User: What surface does this 70-residue minibinder cover on its target, a DUF7344 domain-containing protein from Haladaptatus?

Target: MNDSEKRLDNIETVRNHPEEAYEPTLSSETIARVLKNQRRETICRVLANGSNVTTLDELVDTLVELEANATEAEIEPDRESLSIQLHHVHLPLLEDIGLIAYENRCGTVRYWGHSKIEKHLD

Starting binder: MRFTDRELDEFAIDLMTAFPEGEAEPLFRGRAGRDWILRQARRDPVSFRAFMDQVREQVEARRRARRAAQ

This is the structural model for those sequences.
Amino acid sequence: MNDSEKRLDNIETVRNHPEEAYEPTLSSETIARVLKNQRRETICRVLANGSNVTTLDELVDTLVELEANATEAEIEPDRESLSIQLHHVHLPLLEDIGLIAYENRCGTVRYWGHSKIEKHLD
Amino acid sequence: MRFTDRELDEFAIDLMTAFPEGEAEPLFRGRAGRDWILRQARRDPVSFRAFMDQVREQVEARRRARRAAQ
Repeated sequence: MNDSEKRLDNIETVRNHPEEAYEPTLSSETIARVLKNQRRETICRVLANGSNVTTLDELVDTLVELEANATEAEIEPDRESLSIQLHHVHLPLLEDIGLIAYENRCGTVRYWGHSKIEKHLD
Repeated sequence: MRFTDRELDEFAIDLMTAFPEGEAEPLFRGRAGRDWILRQARRDPVSFRAFMDQVREQVEARRRARRAAQ
């Protein structure tokens, strides 16, 4: 048990007892399915290369910029539409597989990481 | 706010139409897809209703564009 959770740094600096029995087990099939979507793959890359905590708004800003560059600006990403899609579809899917925690009221995204998923990224 | 089974089934089709990158995506098909959609809807029902309307409008606009190109 983590009775000393009040000292949060202890968890990161010592070998904890993660409760892996309650963590979703990811099959290679599930990982492949989640990452087939270009937007979800891009979100995963952004999260893996950034800080462990970010926001929906920051992710959306990054995706708008990346998609505008990739499509030569003829297909202009609608920021509001992308934000809504992340909020209701992409971030909940990533949360379901255990990659992130999404606090939908404040828009906070915490990236947990997952070695199997990061292995599938380039 | 309440979502009928019919609304959820129609929305699942709209989602797969609007997000075609996974036409074999089982997340949005059948009972499992409906259950997943309902879980998302219950997290933020007012915003989710607006999302359903926006996705439906995207699908209709896409259909209009296809017919105009014929």

Advisor: It covers a mostly helical surface. The target's Ile84, His88, Val89, Pro92 and Leu93 offer a patch for hydrophobic packing, bordered by polar and charged residues such as Arg33, Arg40, His87, Glu95 and Asp96. The binder meets it with its second and third helices and neighbouring loops. All structures and outcomes here come from computation, with nothing measured in the laboratory.

User: What happens with the binder mutations Pro26 to Glu and Arg43 to Asn together?

Advisor: The mutant scores far below the starting design, which remains the current lead. Originally, Pro26 in a loop rests against the target's Arg33, and Arg43 in helix 2 forms a salt bridge with the target's Glu95. The mutant cannot be placed reliably on the target. A floppier loop or a lost charge pair could be responsible, but the two effects cannot be separated.

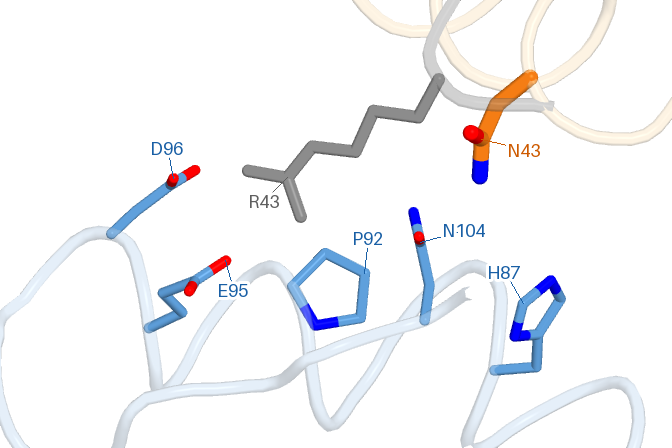
Arg43 to Asn, with the old side chain in gray, the new one in orange and the target's His87, Pro92, Glu95, Asp96 and Asn104 in blue. The close-ups each come from a single predicted structure, whose polar contacts are dashed; the text counts only contacts that most of the models share.

User: How about Gln40 to Glu, in helix 2?

Advisor: This scores above the start and becomes the current lead. Gln40 lies against the target's Pro92, whereas Glu40 also touches the target's His88 and hydrogen-bonds to it. A carboxylate is a good acceptor for a histidine NH, which may explain the gain. The binder's Arg43 picks up contacts with the target's His87 backbone and Asn104, and its Ser47 settles against His88, although its Trp36 loses a hydrogen bond to the target's Asp96.

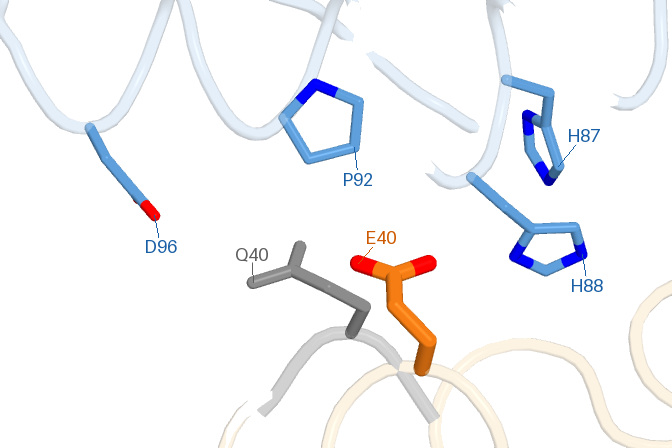
Gln40 to Glu, with the target's His87, His88, Pro92 and Asp96.

User: And Ala50 to Arg, in helix 3?

Advisor: It scores above the current lead, so Arg50 is carried forward with Glu40. Alanine only grazes the target's Ile84. Arginine lays its long chain against that residue and forms a salt bridge with the target's Glu80. Either contact could account for the improvement.

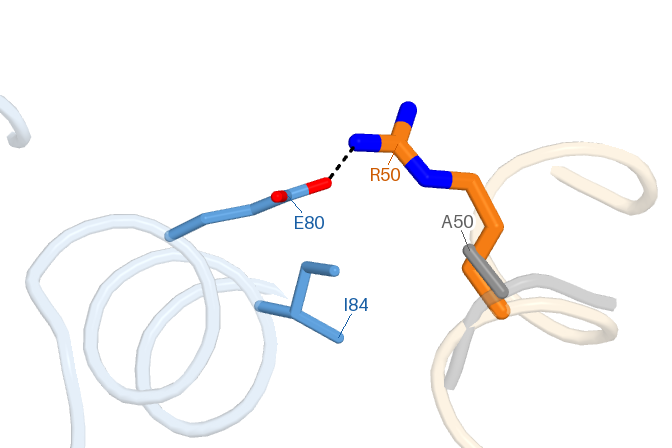
Ala50 to Arg beside the target's Glu80 and Ile84.

User: What does Gly22 to Gln do?

Advisor: The mutant scores about level with the current lead and is not kept. This loop glycine just brushes the target's Lys36 and Asn37. Glutamine does the same and adds only a glancing touch on the target's Gln38, apparently too little to matter.

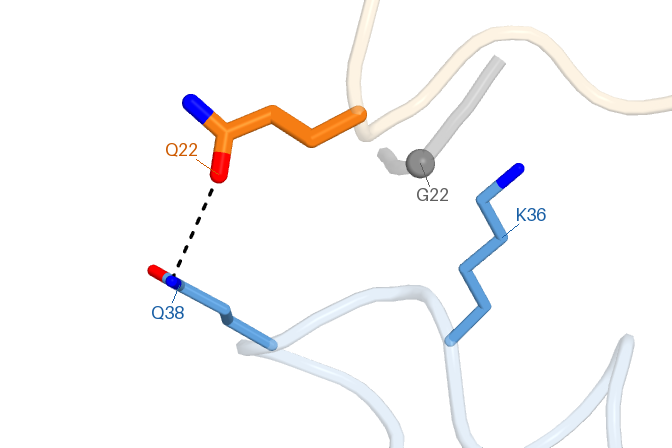
Gly22 to Gln near the target's Lys36 and Gln38.

User: How does Phe48 to Gln fare?

Advisor: It scores far below the current lead. From helix 3, Phe48 presses against the target's His88 and makes a backbone hydrogen bond to it. With glutamine, no dependable arrangement of the complex emerges. The hydrophobic ring probably supports this part of the interface, and perhaps the binder's own fold, in a way a flexible polar chain cannot.

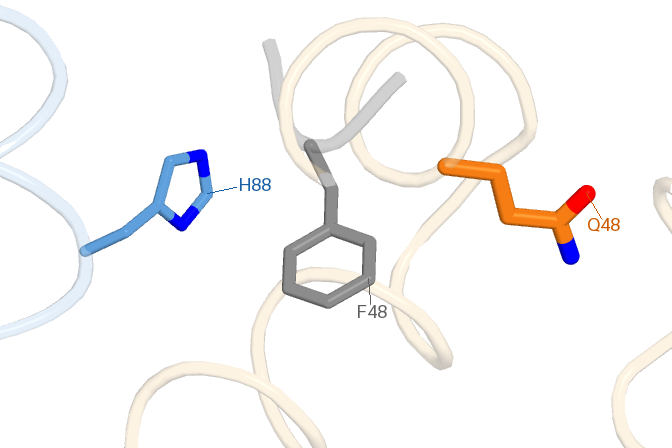
Phe48 to Gln by the target's His88, with the mutant laid onto the earlier design's pose.

User: What about Leu27 to Glu?

Advisor: The result is roughly a tie, and the current lead keeps leucine. This loop position swaps a hydrophobic contact with the target's Leu93 for a salt bridge with its Arg33, while the binder's Glu25 gains a bridge to the target's Arg40. The new charge pairs may simply offset the lost packing.

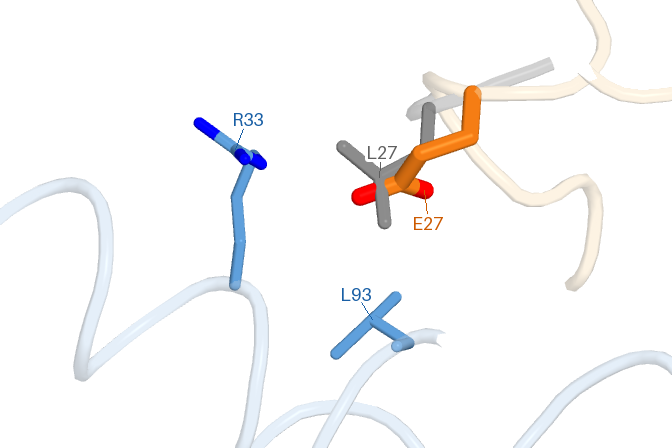
Leu27 to Glu, with the target's Arg33 and Leu93.

User: And Trp36 to Tyr combined with Glu40 to Thr?

Advisor: Together they score far below the current lead. Both sit in helix 2. Tyr36 gives up tryptophan's contact with the target's Val89 for a hydrogen bond to the backbone of the target's His88. Thr40 still hydrogen-bonds to His88 but no longer fits against it or the target's Pro92. The binder's Arg43 also loses its bond to the target's His87 backbone. Salt bridges gained by the binder's Glu25 and Arg43 do not compensate, which suggests that central packing matters more, though neither mutation can be blamed alone.

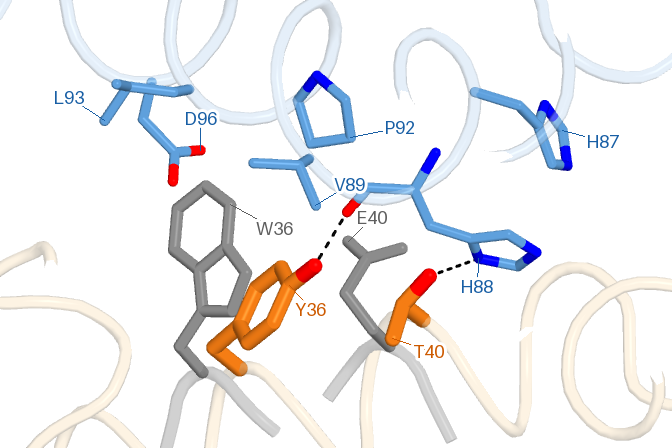
Trp36 to Tyr and Glu40 to Thr, with target residues including His87, His88, Val89 and Pro92.

User: What comes of Phe28 to Leu?

Advisor: It scores on a par with the current lead, so Phe28 stays. The loop phenylalanine touches the target's Val89, while the smaller leucine makes no lasting contact. Meanwhile the binder's Arg50 gains packing against the target's Glu80. The ring's contact seems dispensable in this setting.

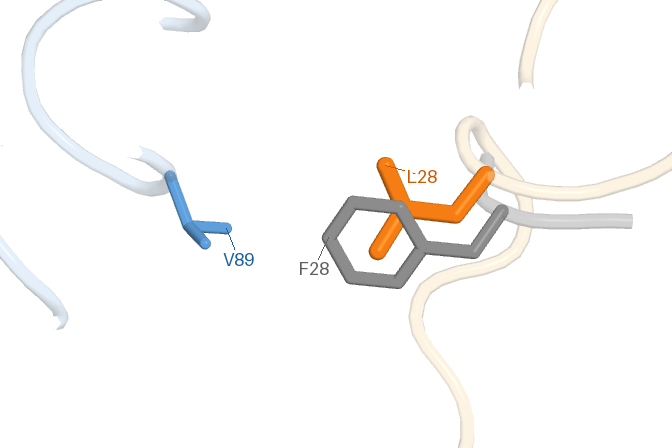
Phe28 to Leu near the target's Val89.

User: How about Arg50 to Gly?

Advisor: This mutant scores below the current lead. The salt bridge to the target's Glu80 disappears, and glycine hardly reaches its Ile84. The binder's Glu25 gains a bridge to the target's Arg40, but as with alanine, position 50 appears too small to cover its part of the surface.

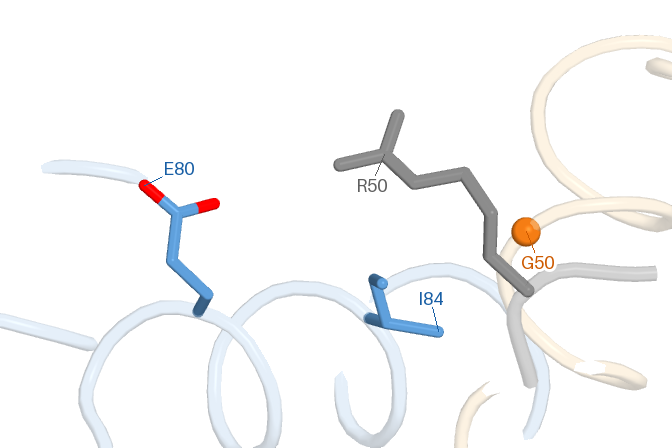
Arg50 to Gly, with the target's Glu80 and Ile84.

User: And Phe48 to Trp?

Advisor: Tryptophan scores below the current lead. It keeps both the packing and the backbone hydrogen bond with the target's His88, so its own contacts do not explain the drop. Elsewhere the binder's Phe28 loses touch with the target's Val89, hinting that the bigger ring shifts its surroundings. An aromatic replacement is tolerated better than glutamine, but phenylalanine seems the closest fit.

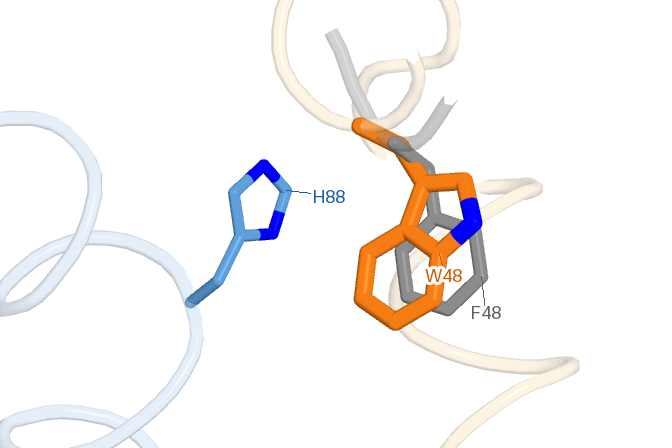
Phe48 to Trp by the target's His88, with the old binder laid onto the new pose.

User: What does Arg50 to Gln do?

Advisor: It scores about the same as the current lead, which retains arginine. Glutamine loses the salt bridge with the target's Glu80 but still lies against its Ile84. Since alanine and glycine scarcely reach Ile84 and both trail arginine, that packing probably counts for more than the charge.

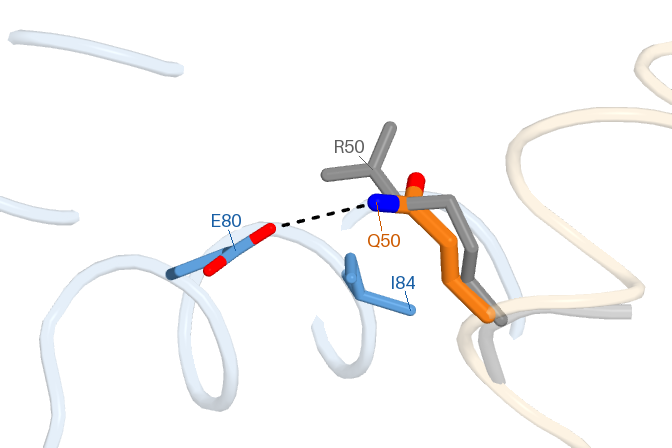
Arg50 to Gln beside the target's Glu80 and Ile84.

User: How does Arg39 to Thr fare?

Advisor: The mutant lands far below the current lead. Arg39 reaches from helix 2 to form a salt bridge with the target's Asp96, whereas short, neutral threonine finds no stable partner. The binder's Phe28 also comes away from the target's Val89. This charge pair appears much more important than the one at position 50.

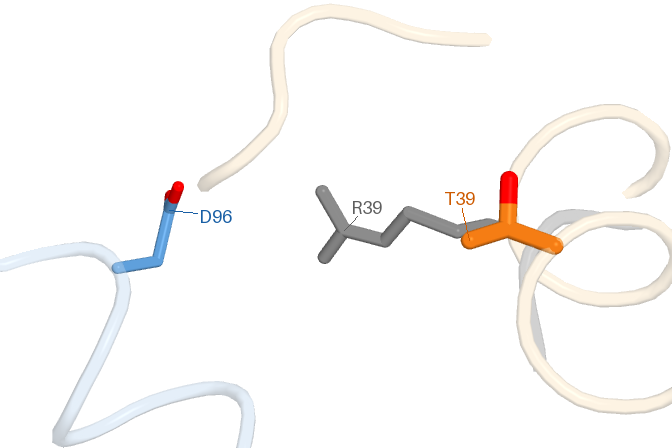
Arg39 to Thr, with the target's Asp96.

User: What about Ala24 to Asp?

Advisor: It scores above the current lead and replaces it, adding Asp24 to Glu40 and Arg50. The loop alanine skims the target's Asn37 and Arg40, and aspartate has no persistent contact of its own in this model. However, the binder's Glu25 gains a salt bridge with Arg40, and its Pro26 meets the target's Leu93. The benefit may be indirect, through the loop's shape or added negative charge near a basic patch.

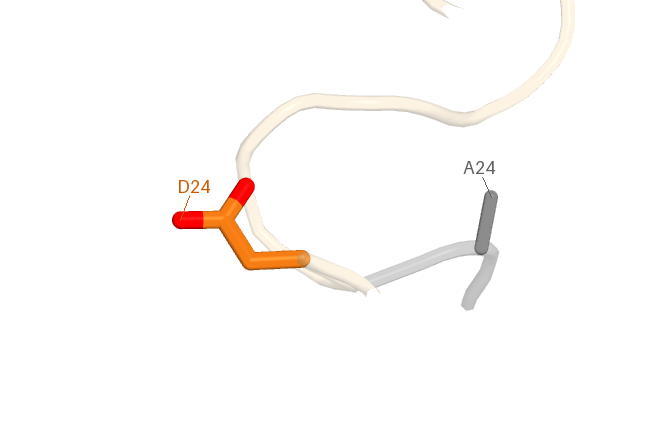
Ala24 to Asp, with the old binder laid onto the new pose and no target residue close enough to draw.

User: And Phe28 to Arg together with Arg50 to Glu?

Advisor: The pair scores far below the current lead. Beforehand, Phe28 touches the target's Val89, and Arg50 engages the target's Glu80 and Ile84. The mutant's placement is too uncertain to read contacts from. Glu50 might repel Glu80, and Arg28 might bring a charge into hydrophobic surroundings, but neither mutation is tested alone.

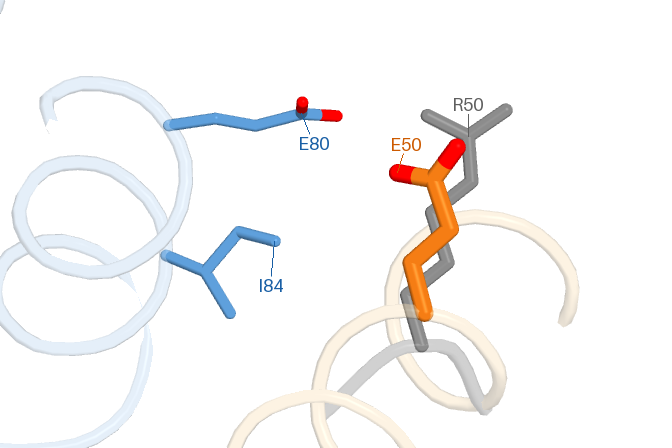
Arg50 to Glu, with the target's Glu80 and Ile84.

User: What happens with Asp44 to Glu?

Advisor: It scores far below the current lead. Asp44, in the loop between helices 2 and 3, hydrogen-bonds to the target's His87. With glutamate, the prediction yields no trustworthy complex. The charge is unchanged, so the extra methylene probably upsets the geometry of that bond or of the turn itself.

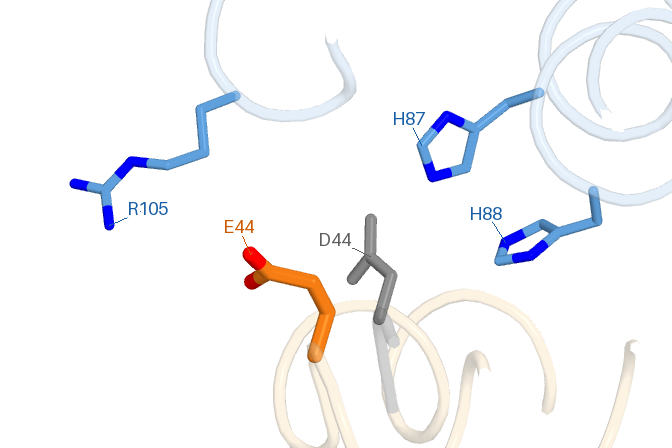
Asp44 to Glu near the target's His87, His88 and Arg105.

User: How about Trp36 to Phe with Val59 to Ala?

Advisor: This mutant scores above the current lead, and both mutations are kept. In the preceding lead, Trp36 touches the target's Val89 and hydrogen-bonds to the backbone of its His88. Phe36 loses that bond but nestles against both residues. The binder's Phe19 also gains contact with Val89, and its Glu21 touches and hydrogen-bonds to the target's Asn37. Position 59, in helix 3, has no regular target contact before or after. Phe36 offers the more direct explanation, but alanine could help by favoring the helix, so the credit cannot be assigned.

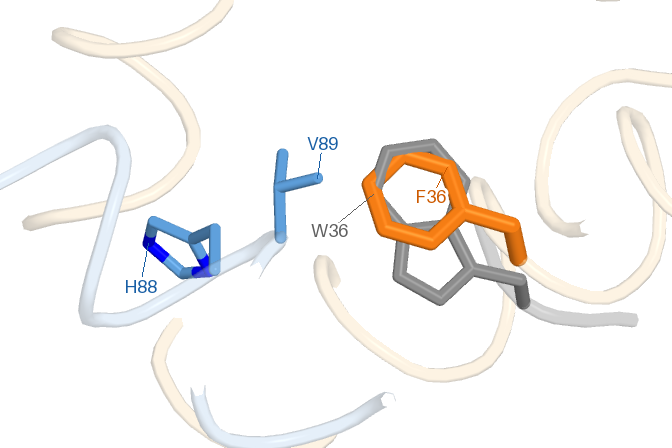
Trp36 to Phe, with the target's His88 and Val89.

User: Which design is best overall?

Advisor: It is the one carrying Ala24 to Asp, Trp36 to Phe, Gln40 to Glu, Ala50 to Arg and Val59 to Ala. It scores far above the start, and its interface is predicted with confidence. In this model, Asp24 also forms a salt bridge with the target's Lys36.

Final binder: MRFTDRELDEFAIDLMTAFPEGEDEPLFRGRAGRDFILREARRDPVSFRRFMDQVREQAEARRRARRAAQ

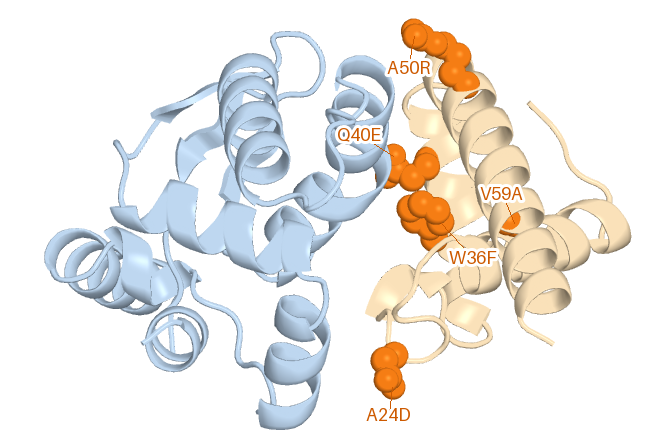
The whole final complex, with the target in pale blue, the binder in pale orange and side chains that differ from the start as orange spheres.

User: What does this target want from a binder?

Advisor: The predictions favor close packing around the target's His88 and Val89, supplied here by phenylalanines at binder positions 36, 48 and 51, with the binder's Glu40 and Ser47 hydrogen-bonding to His88. Beside that core, they favor arginine at binder position 39 to reach the target's Asp96, and a short aspartate at 44 for the target's His87. Position 50 appears to need a chain long enough to lie on the target's Ile84, whether arginine or glutamine. An acidic binder loop suits the target's Lys36 and Arg40, and positions 22, 27 and 28 allow some variation.

The predictions disfavor glutamine or the bulkier tryptophan at 48, threonine at 39, a longer acid at 44 and very small residues at 50. The pairings of Glu26 with Asn43, Tyr36 with Thr40, and Arg28 with Glu50 are also best avoided, although each member's share of the harm is unknown.